Minibinder variants against Clostridium botulinum NrdR

The target was the transcriptional repressor NrdR from Clostridium botulinum.

Target sequence: MKCPFCNFEESKVVDSRATDDNTTIRRRRECLNCNKRYTTYEKIEDFPVLVVKKDLTRENFNKEKIINGLIIACQKRPVSRKQIEDIAYEIEKSISNRMVTEIASKDIGEMIMDKLKQVDEISYVRFASVYRQFKDINTFLEEIKNLVVN

Starting binder sequence: QSILEILIDLLEFHSDKLSEENKEIIKIFSELVDNKDDEKTTEIIEEYLKILLKIIIEEIKKA

The two are predicted to dock like this:
Amino acid sequence: MKCPFCNFEESKVVDSRATDDNTTIRRRRECLNCNKRYTTYEKIEDFPVLVVKKDLTRENFNKEKIINGLIIACQKRPVSRKQIEDIAYEIEKSISNRMVTEIASKDIGEMIMDKLKQVDEISYVRFASVYRQFKDINTFLEEIKNLVVN
Amino acid sequence: QSILEILIDLLEFHSDKLSEENKEIIKIFSELVDNKDDEKTTEIIEEYLKILLKIIIEEIKKA
């Protein structure tokens, strides 16, 4: 790392501490050329992920939109707020682990449906009716019939 | 959970896309399903609910 005083590229770390929220490591460094000390902060790099919608417009990924959609789909169903937040958290984590800059809204919808199917089948059907935009009612009815068999 | 129960729930969930007449028909069908004792009645109700679902799917596509 370049020294801010003399531009020498080598330094030693003389102290490391996590910040109060444990999201950042504060390091005290000493330049190996000029011996001046400076502070650096080390954070996990956070790339904004863009959601590509059906009309090809982009918007920032927002976990709160997933939570709000789940609240609507799960209305009057035995699905707790914690279960909804856990689904949204798991999806956010899965997207982050893909290390991509863009993701299709269709793919996010499929992730939500996979999680909902395991939690509440009626909420899953409600969500699927909005998100999949079925072209063919018979395909949708077959999916509902498969749920009933199980 | 029967297919009729799922269809009725879905139609109620999207009730804002239905006419007042169709909302009343869904209420009548919900009561008939709860008291069901006839396979032919069940088939007639299911076919009607599929027609209403098709209407809702077309309204969703417009959004």

All structures and effects on binding described here were computed, and none has been tested by experiment.

1. Relative to the starting binder, which served as the first template, F13Y+K50M+I60F+K61E greatly reduced predicted binding. In the template, binder F13 on helix 1 lay against target I72, A73 and R126. On helix 3, K50 touched target L141 and sat near the like charge of target K145, I60 grazed target S129 and V130, and K61 rested on target K135. The variant could not be placed reliably on the target, so its contacts were unknown and no single substitution could be blamed. The template was kept.

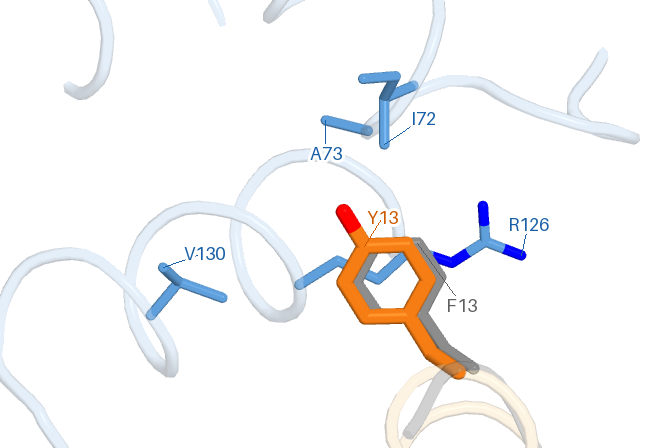
F13Y near target I72, A73, R126 and V130, with the old side chain in gray, the new one in orange and target residues in blue. Only one of the repeated predictions is pictured each time, with dashes for its possible hydrogen bonds; the description keeps to bonds found in a majority of the models.

2. Following F13H+K54L, the modeled complex was far less stable. Binder K54, on helix 3, had only brushed target I137, whereas F13 had been well seated against target I72, A73 and R126. Again no dependable binding mode emerged. Putting a more polar ring at position 13 was the likelier cause, although the pair did not separate the two effects. Neither substitution was retained.

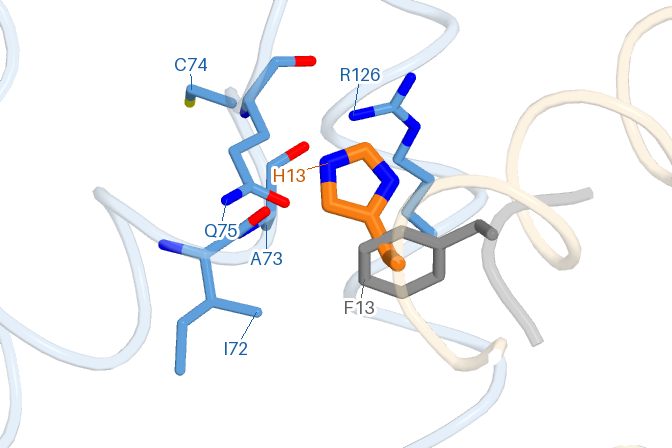
F13H overlaid on the template's pose, with target I72, A73, C74, Q75 and R126.

3. Q1M+K23R and the template were predicted to bind about equally. At the binder's N-terminus, methionine leaned on target I122 just as glutamine had, so the more hydrophobic side chain found no new partner. Position 23, on helix 2, made no lasting target contact as either lysine or arginine. The template was unchanged.

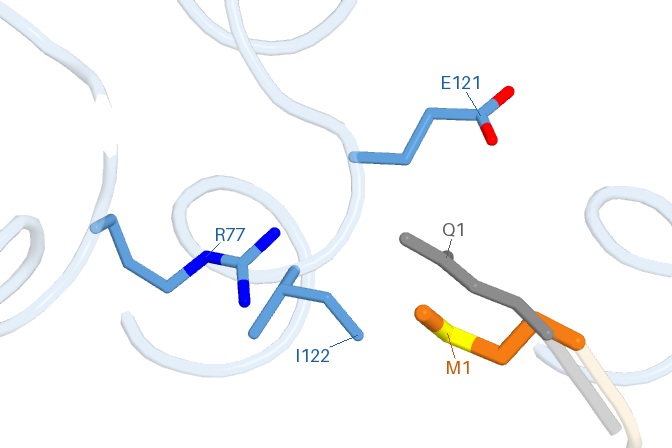
Q1M beside target R77, E121 and I122.

4. F13Q on its own sharply weakened predicted binding. It removed the binder's aromatic ring from target I72, A73 and R126, and the model no longer settled on a credible pose. That site offers two nonpolar side chains and the aliphatic stem of an arginine, which probably suit a phenyl ring better than a polar amide. The tyrosine and histidine variants fitted this reading, though both had carried other substitutions. F13 stayed.

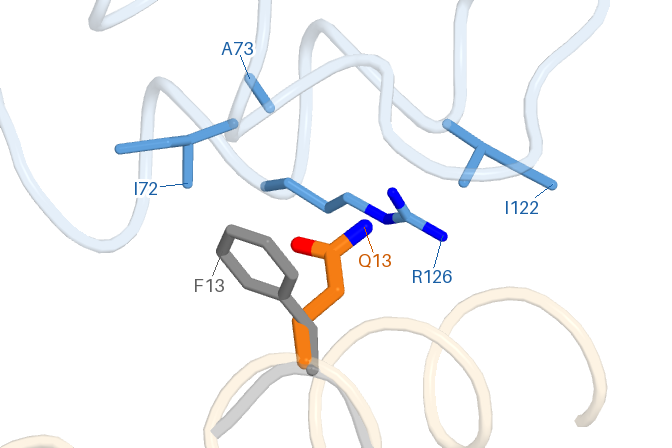
F13Q superimposed on the template's pose, with target I72, A73, I122 and R126.

5. With D9S, the complex was computed to be less stable. Binder D9, on helix 1, had formed a salt bridge with target R126 and touched target I122. The variant's placement was uncertain, but serine is shorter and uncharged, so loss of the ion pair was a reasonable explanation. D9 was kept.

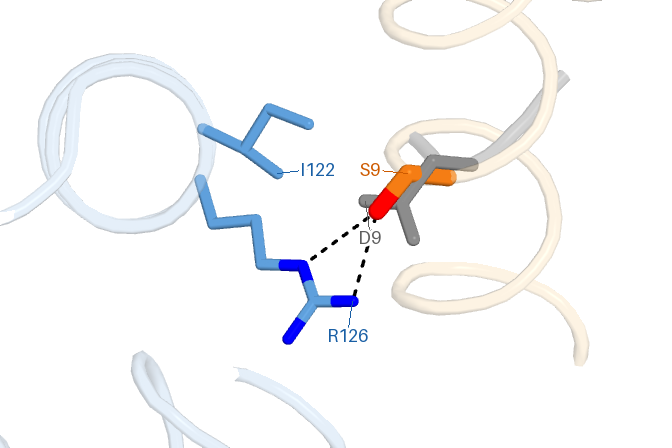
D9S with target I122 and R126.

6. The I57F variant was predicted to bind more tightly than the template. On binder helix 3, isoleucine had contacted target I137, while phenylalanine reached target F134 and F140 instead. The larger ring probably filled this hydrophobic patch better by joining two aromatic neighbors. This variant became the template.

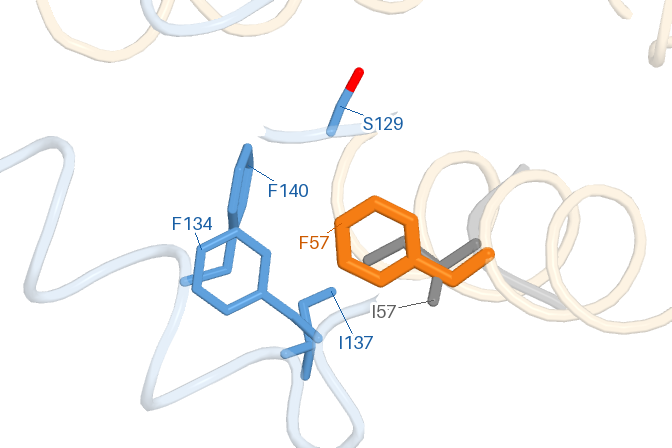
I57F among target S129, F134, I137 and F140.

7. I3F+K61R improved predicted binding. On binder helix 1, I3 had touched only target K145, and F3 extended that contact to target L141 and I144. Binder K61 had no persistent contact in the current template, and R61 just reached target F134 and K135. The broader nonpolar contact at position 3 seemed the more plausible source of the gain, but neither substitution was tried alone. Both were carried forward.

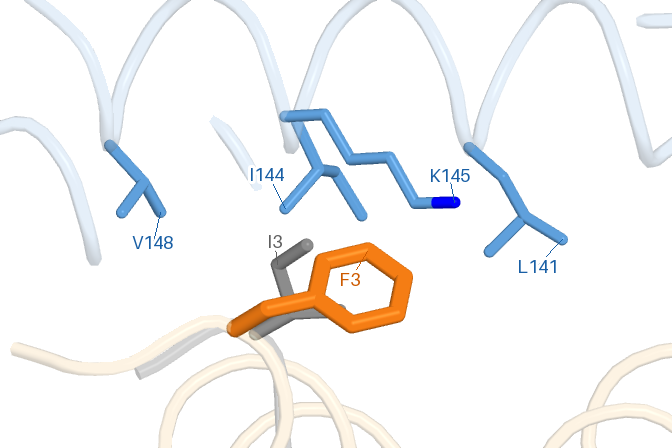
I3F with target L141, I144, K145 and V148.

8. After L53F, the modeled complex was less stable. Leucine on binder helix 3 had sat against target I137 and F140. Phenylalanine kept both and added target L141, while binder K54 came to rest on target I137. These added contacts did not explain the loss. One possibility was that the ring crowded a site that leucine already filled adequately. L53 remained in the template.

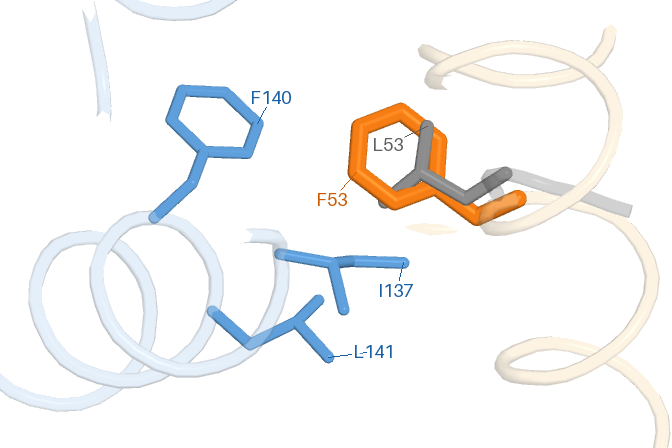
L53F against target I137, F140 and L141.

9. Set against the template, I51P was expected to bind more tightly. Neither residue at this helix 3 position contacted the target steadily, but its neighbors in the binder shifted. K50 gained a hydrogen bond to target N138 and was no longer close to the like charge of target K145, L53 met target L141, and K54 met target I137. Proline lacks a backbone NH and usually bends or destabilizes a helix, so here it may have helped indirectly by repositioning this stretch. The variant became the template.

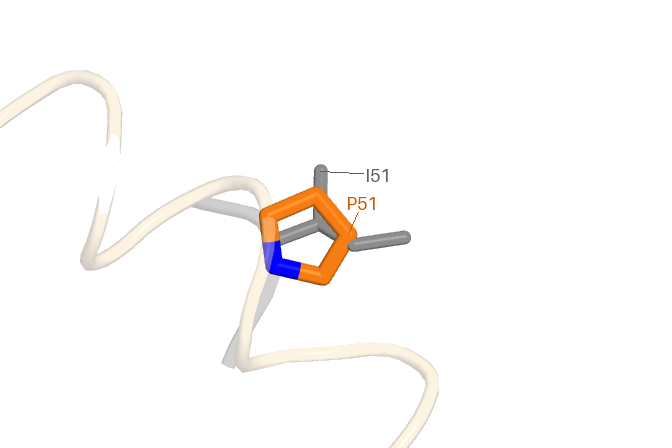
I51P, with no target residue near enough to be shown.

10. Q1H+E24K+F29L+E46M strengthened predicted binding. Binder H1 kept the contact with target I122 and added a hydrogen bond to target R77. Positions 24 and 29, on helix 2, lacked steady target contacts before and after. On helix 3, M46 still touched target L141 but gave up the salt bridge that E46 had made with target K145. Elsewhere, binder L7 gained target F140, while the hydrogen bond from binder K50 to target N138 and the contact of binder L53 with target L141 disappeared. The new bond from H1 may have contributed, but the gain belonged to the set as a whole, and all four substitutions entered the template.

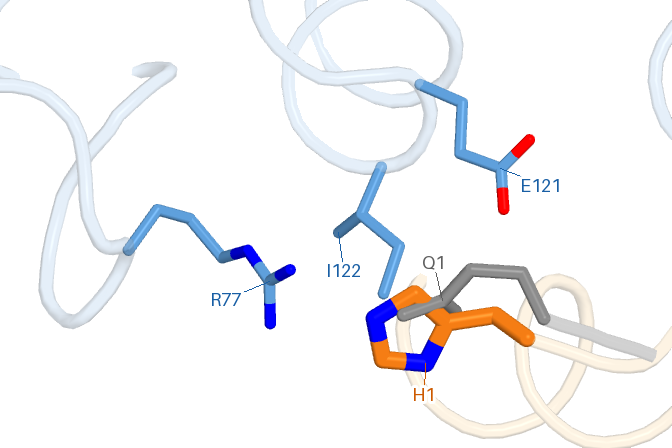
Q1H with target R77, E121 and I122.

11. Following M46E+Y48R, the computed stability of the complex was about the same. Returning binder position 46 to glutamate restored the salt bridge with target K145 at the cost of the contact with target L141. Position 48, also on helix 3, did not engage the target in either form. The ion pair and the nonpolar contact appeared to be of similar value, which suggested that E46M had not driven the previous gain. The template was kept.

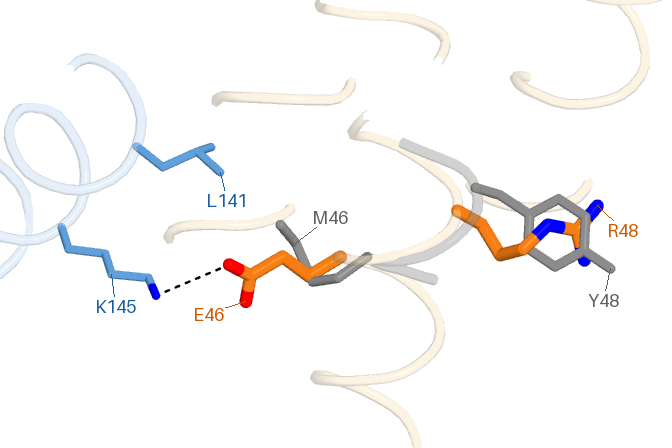
M46E+Y48R with target L141 and K145.

12. T42I and the template were predicted to bind about the same. Neither threonine nor isoleucine at this position on binder helix 3 held a contact with the target, so the added hydrophobic surface apparently had nothing to bury against. The substitution was not adopted.

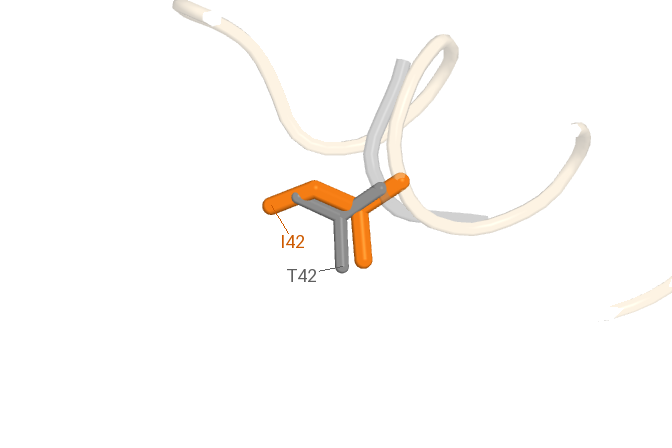
T42I, with no target residue within drawing range.

13. L7F+K36T lowered predicted binding. On binder helix 1, L7 had lain against target F140 and L141, whereas F7 retained only L141. Position 36, in a binder loop, had no steady target contact either way. Binder I60 gained a contact with target V130, which evidently did not compensate. The template was unchanged.

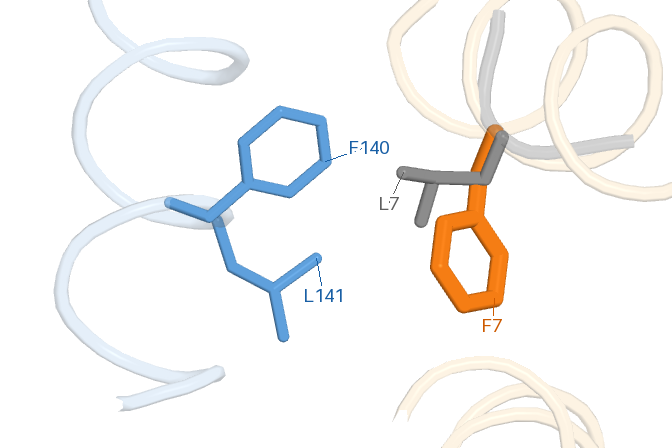
L7F from the double variant, with target F140 and L141.

14. With L7F alone, the modeled complex was also less stable than with the template. The binder's ring again touched target L141 and missed target F140, so this substitution cost predicted binding without K36T. A flat, rigid ring probably could not fit against both residues as branched leucine did. L7 was retained.

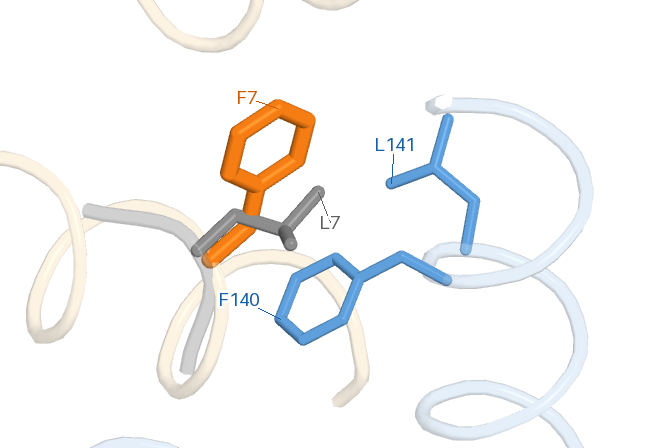
L7F as a single substitution, with target F140 and L141.

15. The E43K variant had essentially the same predicted binding as the template. This position on binder helix 3 had no stable target partner with either charge, which probably explained why the reversal mattered so little. E43 stayed.

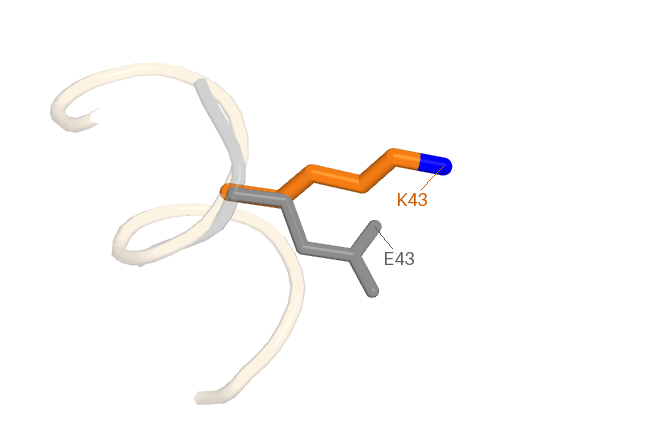
E43K, with no target residue close enough to appear.

16. Y48R alone did essentially nothing to predicted binding. Neither side chain at binder position 48 contacted the target consistently, and a new contact between binder F57 and target S129 brought no clear benefit. This supported reading M46E in variant 11 as an even exchange. The template was kept.

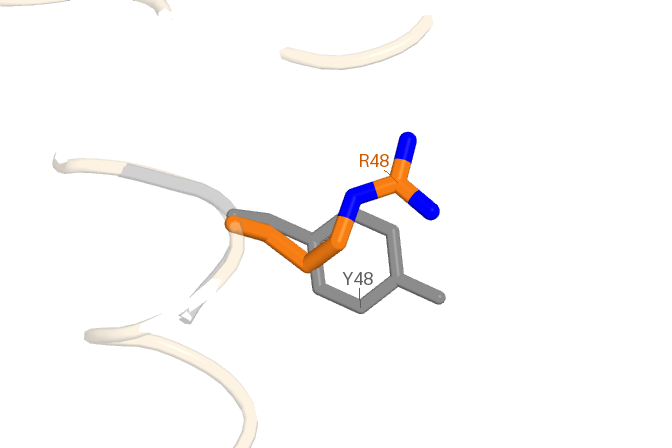
Y48R, with no target residue near enough to be drawn.

The best design overall was variant 10, which carried Q1H+I3F+E24K+F29L+E46M+I51P+I57F+K61R relative to the start. It was predicted to bind far better than the starting binder, and its interface was modeled with confidence.

Final binder sequence: HSFLEILIDLLEFHSDKLSEENKKIIKILSELVDNKDDEKTTEIIMEYLKPLLKIIFEEIRKA

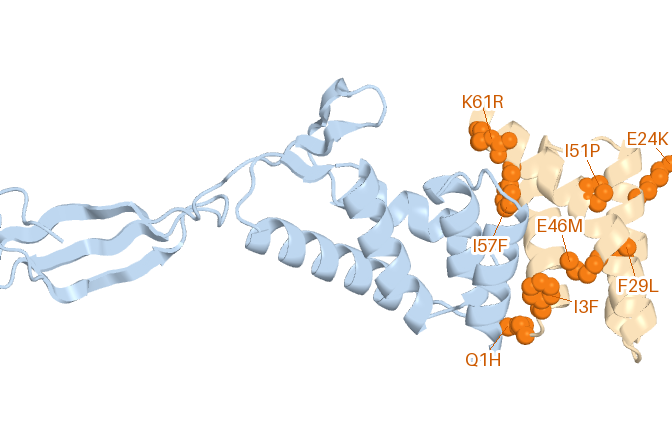
The final complex, with the target in pale blue, the binder in pale orange and the side chains that differ from the start as orange spheres.

Taken together, the predictions favored a largely hydrophobic face built from binder helices 1 and 3. Phenylalanine suited binder position 13 against target I72, A73 and R126, and position 57 against target F134 and F140. It also appeared to suit position 3 against target L141, I144 and K145, though it was tested there only in a pair. Leucine was preferred to phenylalanine at position 7, against target F140 and L141, and at position 53, against target I137. Binder I6 and L10, never varied, covered target V125 and its neighbors, while binder K50 and K54 lay against target I137.

Among polar contacts, the clearest predicted preference was for an acidic side chain at binder position 9 to pair with target R126. The final model also had hydrogen bonds from binder H1 to target R77, H14 to target S129 and R61 to the backbone of target F134, none of them tested separately. Position 46 accepted methionine or glutamate, and proline at 51 seemed to act through its neighbors. The predictions argued against polar replacements for F13, removal of the charge at D9, and phenylalanine at 7 or 53, and they showed little to gain from the changes tried at the noncontacting positions 23, 42, 43 and 48.